Student: The target is a thioesterase domain-containing protein from a Leucobacter species.

Target sequence: MEAERVQYFERATYLDVKHAAYGEPEGLGYGEGLLEGFHLLGMIDFLLTSIIEVDDGLNVTPWNYGLDHVRFVSVLRLSDVFRLRVMLSGVQIRPSGTLVSFETSAEVDNRERPGFTATFHSLWTDNSRQGERTAPQQGARGESTNE

Starting binder: MSAVERVVRETVARARRAFARSGTGLEVRPLFIAPSDSGIIAVVMQVIRRRPDSRFPSEESSIIFFRYFPETADPDEVRRRLEDFFDRVLRAA

Folding the sequences together gives this model.
């Protein structure tokens, strides 16, 4: 994790404004290089795509469906090296697609306890046949961008 | 148990033995076969493949097999589809 990205997250989420309003310590991660738990959760999507490749003959589109059982187990800092560990833990067919569930954890170098654990749910939809134009996006009806 | 479910479980079991013999370090995680009300099933499994690129937080990577099959699909076709996947995974290892 780069300090610049932590700073962008603090600004994008108004954490810099919140800290100033409450008289809290200024600076990156409260001046101690602390990583925000919600910043780490936001990285799940990217980290998952960096370690999972789908080989199926389908043109799937993953939609972030939800999280369950999120626990921030230990504090992470900029100086920590961590990685996402991912295990497929559930599959459920639904009318709109297939709900695929993963048990995830942020493993931290030289530490037994993870930074966090969470169940991540992704809804995988099949776009192979140009199905209904009822995708989550209201404007999709009038656009022909995927031909 | 449908013929499709049976052939999937048998084919995955054979692949696990082949990967164990290959010395590649490939691991097939538990297989999921998900039913539906429409007679379609989803077959999903994770195969772990280590990646050497250290720019990302993880040293492991996965390939996910994901396919829908009707419960009435030709078992030989299902088997060939799975074998094609496992052959591709093994060649890339």
């Amino acid at each position: 994790m780069e300090a610049e990205r932590v700073q962008y997250f603090e600004r994008a989420t108004y954490l810099d404004v919140k800290h100033a309003a409450y008289g809290e310590p200024e600076g990156l991660g409260y001046g101690e290089g602390l990583l925000e738990g919600f910043h780490l959760l936001g990285m799940i999507d990217f980290l998952l795509t960096s370690i999972i490749e789908v080989d199926d003959g389908l043109n799937v589109t993953p939609w972030n469906y939800g999280l369950d059982h999120v626990r921030f187990v230990s504090v992470l800092r900029l100086s920590d090296v961590f990685r996402l560990r991912v295990m497929l833990s559930g599959v459920q067919i639904r009318p709109s697609g297939t709900l695929v569930s993963f048990e995830t954890s942020a493993e931290v170098d030289n530490r037994e306890r993870p930074g966090f654990t969470a169940t991540f749910h992704s809804l995988w939809t099949d776009n192979s046949r140009q199905g209904e134009r009822t995708a989550p996006q209201q404007g999709a009806r009038g656009e022909s961008t995927n031909e | 148990m449908s013929a499709v479910e049976r052939v999937v479980r048998e084919t995955v079991a054979r692949a696990r033995r082949a990967f164990a013999r290959s010395g590649t370090g490939l691991e097939v995680r538990p297989l999921f076969i998900a039913p539906s009300d429409s007679g379609i099933i989803a077959v999903v499994m994770q195969v772990i493949r280590r990646r050497p690129d250290s720019r990302f937080p993880s040293e492991e990577s996965s390939i996910i097999f994901f396919r829908y099959f009707p419960e009435t699909a030709d078992p030989d076709e299902v088997r060939r589809r799975l074998e094609d996947f496992f052959d591709r995974v093994l060649r890339a290892a």

Tutor: Every structure and effect on binding here is computed, and none is measured.

Student: What does Ala42Arg do to the binder?

Tutor: Predicted binding is greatly reduced. Ala42, on the second strand, rests against target Ile93, and the variant has no reliable placement. A long, charged side chain probably fits poorly in that small hydrophobic space.

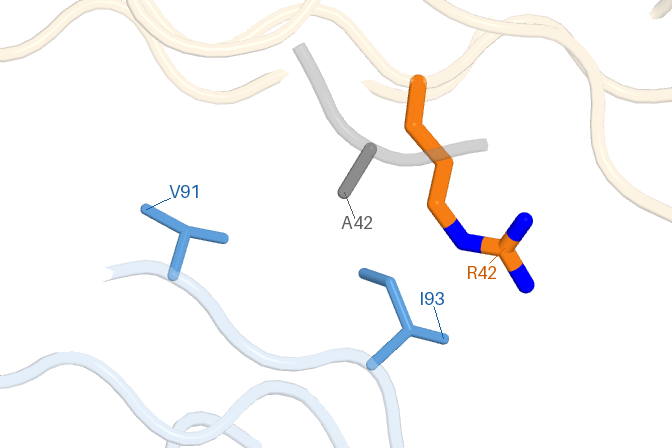
Ala42Arg near target Val91 and Ile93, with the old side chain gray, the new one orange and target residues blue. In every panel, a dashed line is a polar contact in that particular model; the text counts only contacts that most of the models share.

Student: And Ser58Asp?

Tutor: Predicted binding is essentially unchanged. Neither residue makes a lasting target contact from this loop, so the starting design remains the reference.

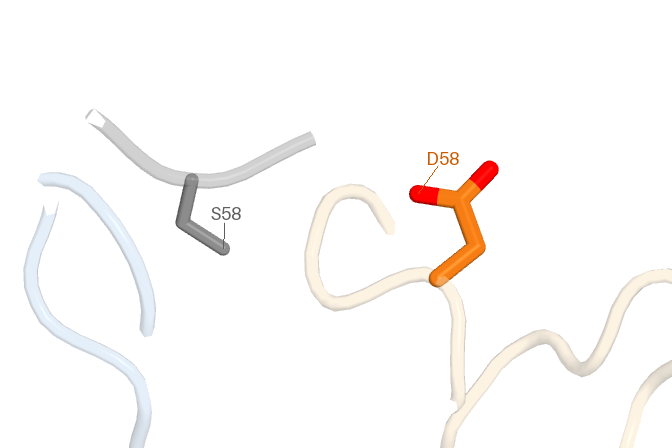
Ser58Asp, with no target residue close enough to draw.

Student: What about Val44Pro+Ser61Met+Phe65His?

Tutor: It ranks lower. Pro44 keeps valine's contacts with target Leu88 and Val91, Met61 loses a faint touch on target Ile51, and His65 gains a hydrogen bond to target Glu53. Elsewhere, binder Phe32 loses target Val91. Proline lacks a backbone NH and may disturb the second strand, but its effect isn't isolated.

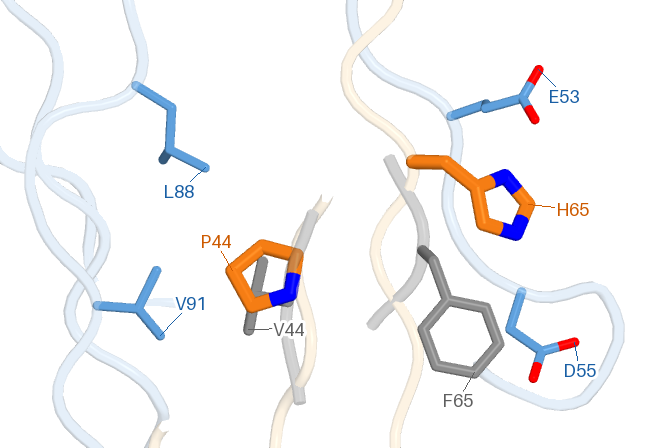
Val44Pro and Phe65His with target Glu53, Asp55, Leu88 and Val91.

Student: How does Gln46Leu+Pro57Asp+Phe66Arg fare?

Tutor: It is predicted to bind far worse, with no dependable pose. In the reference, Pro57 has no stable contact, but Gln46 hydrogen-bonds to the backbone of target Val86 and Leu88, which leucine's side chain cannot do. Phe66, on the third strand, lies against target Asp56, Val60, Thr98 and Trp124, a partly hydrophobic patch that may suit arginine poorly.

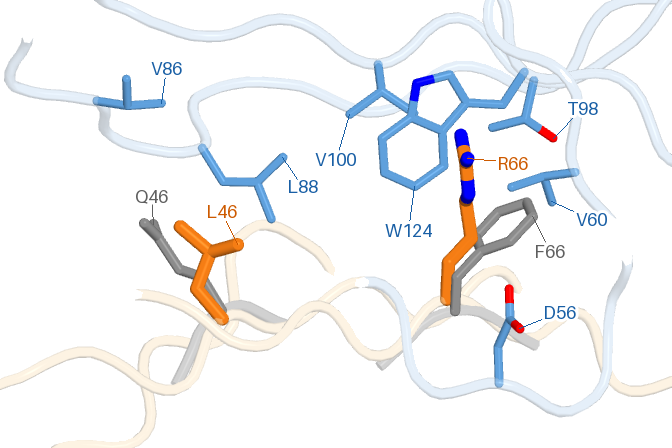
Phe66Arg and Gln46Leu overlaid on the reference pose, near target Val60, Val86, Leu88 and Trp124.

Student: Ser62Arg?

Tutor: This variant underperforms in silico. Ser62, on the third strand, forms backbone hydrogen bonds with target Ile51 and Glu53, whereas Arg62 only grazes them. The bulkier side chain presumably keeps the backbones from pairing closely.

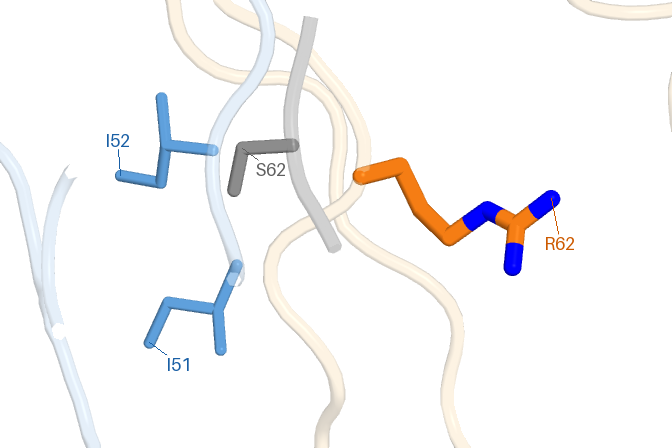
Ser62Arg beside target Ile51 and Ile52.

Student: What happens with Ala34Asp+Ser58Asp+Phe66His?

Tutor: It ranks about level with the reference. On the first strand, position 34 trades contact with target Val91 for a hydrogen bond to the backbone of target Ile93. Asp58 stays uninvolved. His66 loses target Val60 but keeps Asp56 and Trp124, and hydrogen-bonds to Thr98 and the Asp55 backbone. A polar ring seems acceptable there, at least in this combination.

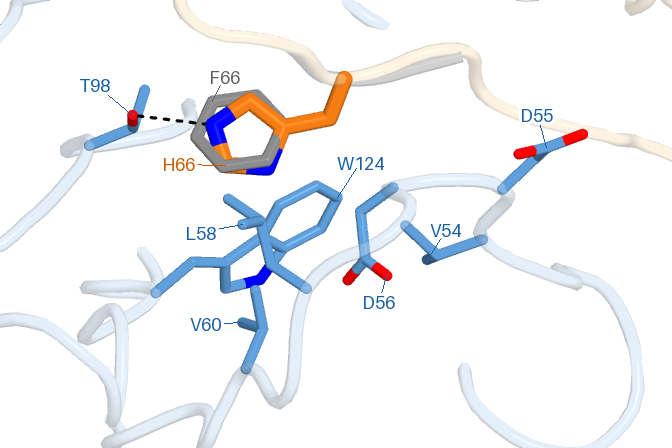
Phe66His with target Asp55, Asp56, Val60, Thr98 and Trp124.

Student: And Ile40Leu+Glu60His+Arg67Met?

Tutor: Predicted binding falls sharply, and the complex becomes too uncertain to read. In the reference, Ile40 brushes target Ile93, the loop residue Glu60 forms a salt bridge with target Arg85, and Arg67 leans on target Asp56. Methionine removes a positive charge beside that acidic residue, which could contribute.

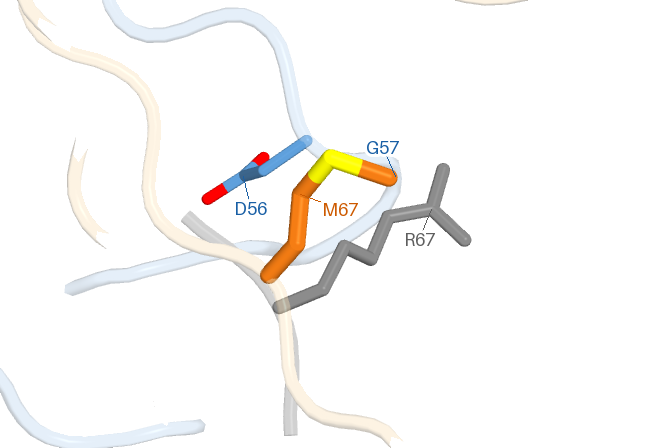
Arg67Met overlaid on the reference pose, near target Asp56 and Gly57.

Student: How about Glu60Gln+Arg67Met+Phe85His?

Tutor: It too ranks far lower, again without a credible pose. Besides removing those same charges, it alters Phe85, which sits on the binder's second helix against target Asp55. The shared Arg67Met is a suspect, but both variants also change position 60.

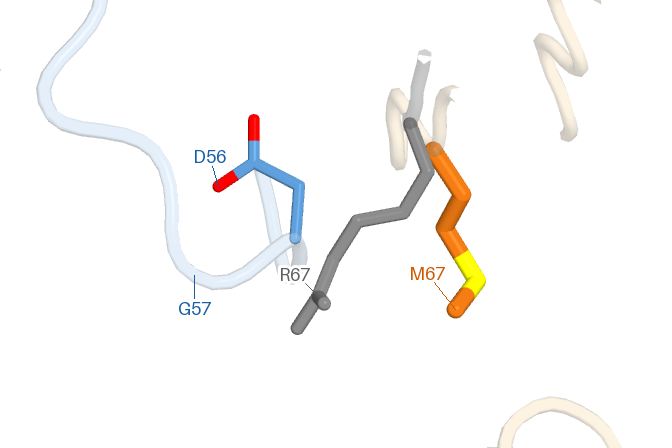
Arg67Met in this variant, superimposed on the reference pose beside target Asp56 and Gly57.

Student: What does Phe32Leu do?

Tutor: Predicted binding stays about the same, although the pose shifts. Phe32 spans the target strand from Leu88 to Val91, while leucine reaches only Val91. Neighboring binder Leu31 picks up target Leu88 and Val91, perhaps compensating.

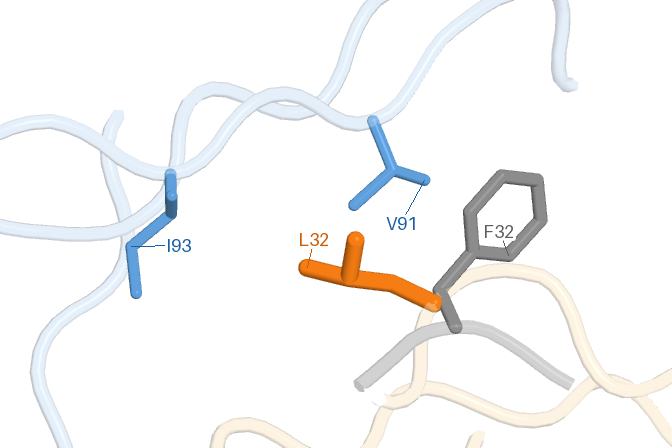
Phe32Leu near target Val91 and Ile93, with the old binder overlaid on the new pose.

Student: Glu59Leu+Phe66Ala+Arg67Pro?

Tutor: This one is predicted to bind much more weakly and has no trustworthy placement. It removes Glu59's salt bridge with target Arg83, the ring against target Trp124, and the charge beside target Asp56. Proline may also distort the third strand. These effects can't be separated.

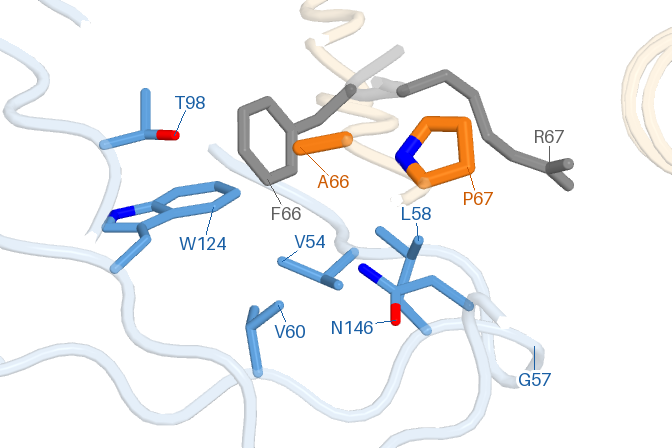
Phe66Ala and Arg67Pro near target Gly57, Val60, Thr98 and Trp124.

Student: What about Glu60Lys alone?

Tutor: There is little change in predicted binding. Lysine gives up the salt bridge with target Arg85 and settles against target Ile51. Binder Glu59 also loses its bridge to target Arg83, so both pairings look dispensable.

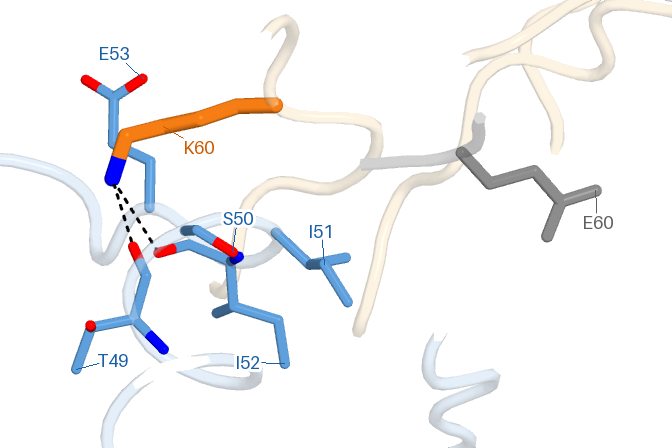
Glu60Lys by target Thr49 through Glu53, with the old binder overlaid on the new pose.

Student: And Tyr68Arg?

Tutor: It ranks about the same. At this third-strand position, arginine keeps target Leu58 but loses tyrosine's contact with Ile93 and hydrogen bond to Thr98. Binder Arg55 and Phe56 gain contacts with target Asp109 and Val81, respectively, possibly offsetting that.

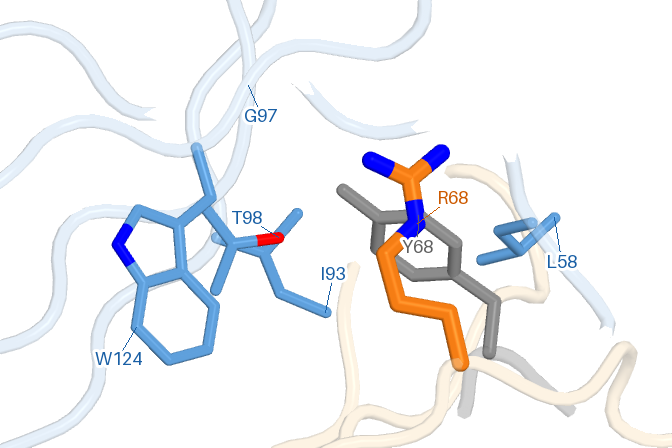
Tyr68Arg with target Leu58, Ile93 and Thr98.

Student: How does Pro57Ala+Glu60Tyr+Ile64Ala do?

Tutor: It underperforms badly in silico. Ala57 skims target Arg111, and Tyr60 lies against target Arg85 without a salt bridge. Ile64, on the third strand, nestles against target Ile52 and Trp124 while its backbone pairs with Glu53 and Asp55. Alanine retains only glancing contacts. Losing that hydrophobic anchor is a plausible cause, though it isn't tested alone.

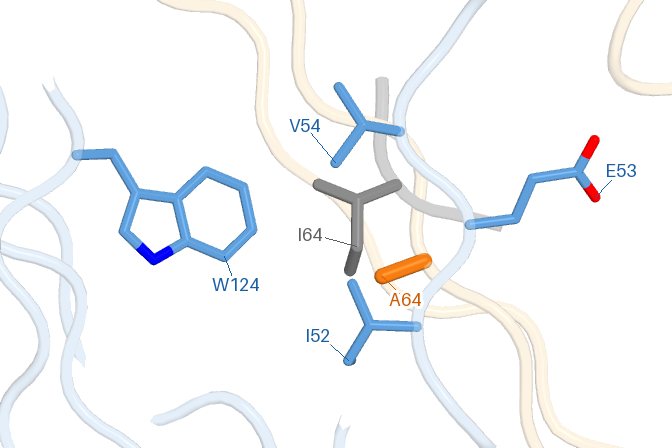
Ile64Ala with target Ile52, Glu53, Val54 and Trp124.

Student: Arg29Lys+Phe56Trp+Ile64Lys?

Tutor: Predicted binding is much reduced, and no convincing pose emerges. Arg29 and Phe56 have little or no target contact in the reference. Lys64 would put a charge against hydrophobic target Ile52 and Trp124, so suspicion again falls on position 64.

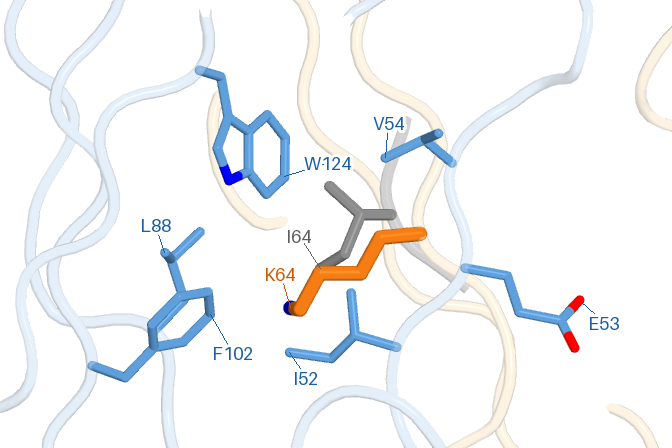
Ile64Lys near target Ile52, Leu88, Phe102 and Trp124.

Student: What does Pro30Ala do?

Tutor: Predicted binding is improved, and this becomes the reference. Pro30, on the first strand, has no lasting target contact, but alanine meets target Leu88. Restoring a backbone NH may also help the strand settle. Binder Arg55 and Phe56 gain contacts too, though those also appear with Tyr68Arg without a net benefit.

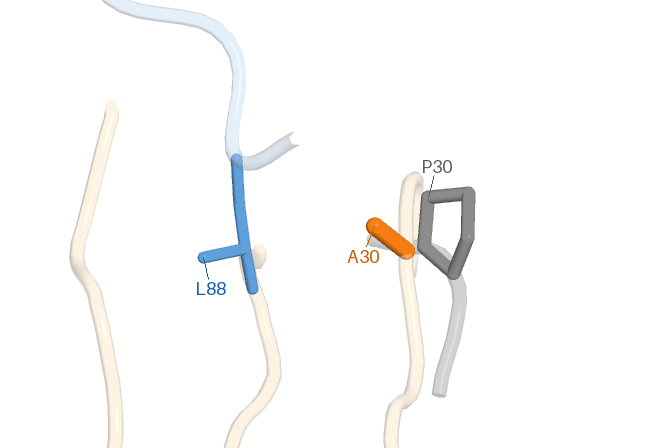
Pro30Ala beside target Leu88.

Student: On that background, what about Glu59Arg+Glu60Lys+Arg81Leu?

Tutor: It is predicted to bind more tightly, so all three mutations carry forward. Arg59 and Leu81, the latter on the second helix, lose faint target contacts. Lys60 leaves target Arg85, lies along Ser50 through Glu53, and hydrogen-bonds to the backbone of Thr49 and Ile52. Its positive charge may suit the carbonyls at that helix end. The pose shifts, and binder Ser61 and Ser62 gain backbone bonds to target Ile51, while binder Arg55 and Phe56 lose their new contacts. Glu60Lys alone is neutral in the starting design, so it can't take sole credit.

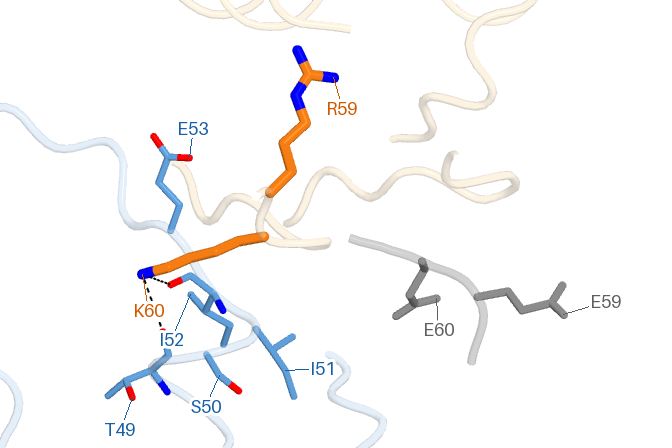
Glu60Lys and Glu59Arg by target Thr49 through Glu53, with the old binder overlaid on the new pose.

Student: And Arg29Val?

Tutor: Predicted binding is effectively unchanged, so the reference stands. On the first strand, Arg29 now hydrogen-bonds to the backbone of target Val86 but sits near the like charge of target Arg85. Valine drops both and keeps contact with target Met87, so loss and relief may cancel.

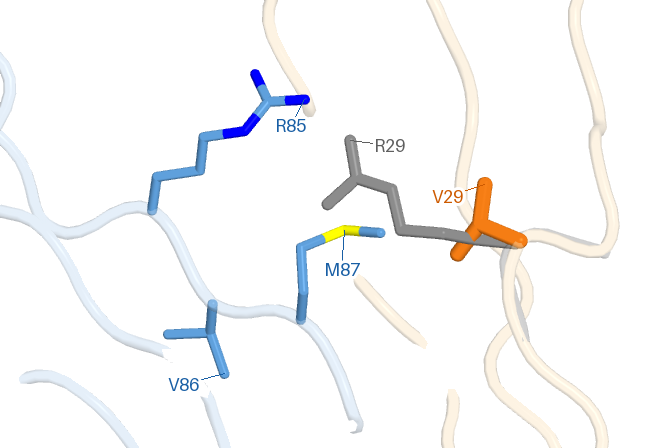
Arg29Val with target Arg85, Val86 and Met87.

Student: What about Ala30Trp+Ala34Leu+Lys60Arg?

Tutor: It ranks far lower and has no reliable pose. Larger residues replace the alanines against target Leu88 and Val91, and arginine's broader tip replaces lysine's at the target helix end. Crowding is plausible, but I can't say where.

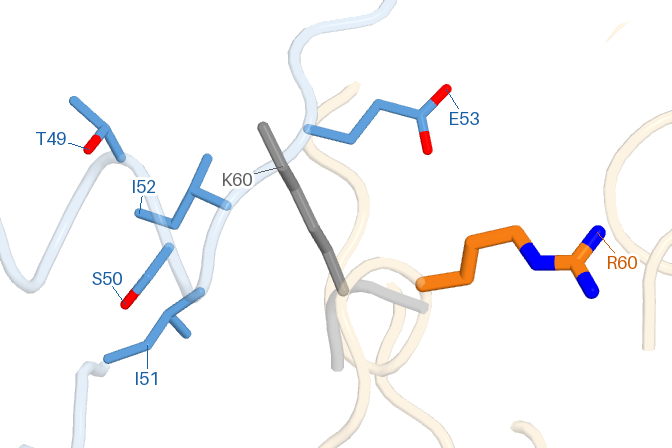
Lys60Arg overlaid on the reference pose, near target Thr49 through Glu53.

Student: Which design is best overall?

Tutor: The one carrying Pro30Ala+Glu59Arg+Glu60Lys+Arg81Leu. It is predicted to bind far better than the start, with a confidently modelled interface.

Final binder: MSAVERVVRETVARARRAFARSGTGLEVRALFIAPSDSGIIAVVMQVIRRRPDSRFPSRKSSIIFFRYFPETADPDEVRRLLEDFFDRVLRAA

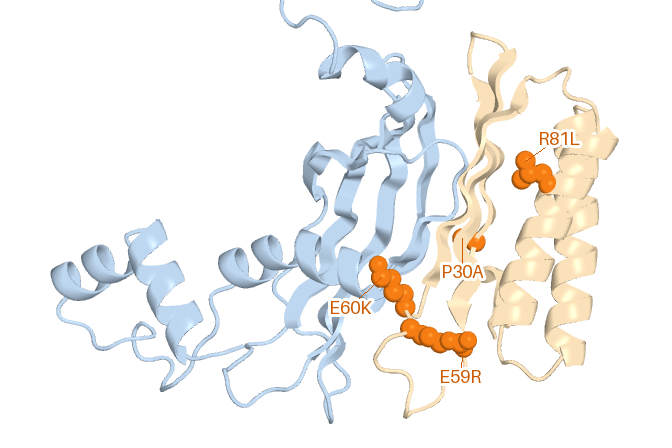
The final complex, with the target pale blue, the binder pale orange and side chains that differ from the start as orange spheres.

Student: So what does this target want from a binder?

Tutor: The predictions favor backbone pairing with target Ile51 through Asp55, supported by hydrophobic packing. On the binder, that suggests a small residue at 62, isoleucine at 64 against target Ile52, Phe102 and Trp124, and a ring at 66. Binder Arg67 and Arg88 complement target Asp55, and Lys60, together with Arg59 and Leu81, suits the pose that reaches the target helix end.

Along target Leu88 to Ile93, they favor alanine at binder positions 30 and 42, hydrophobic residues at 32 and 44, and Gln46 to hydrogen-bond with the target backbone. Binder positions 29, 58 and 68 tolerate the substitutions tried.

They disfavor arginine at binder 42 or 62. Less certainly, since the evidence comes from combined mutations, they argue against shrinking or charging 64, losing the ring at 66 or the charge at 67, adding bulk at 30 and 34, and putting proline into the contacting strands.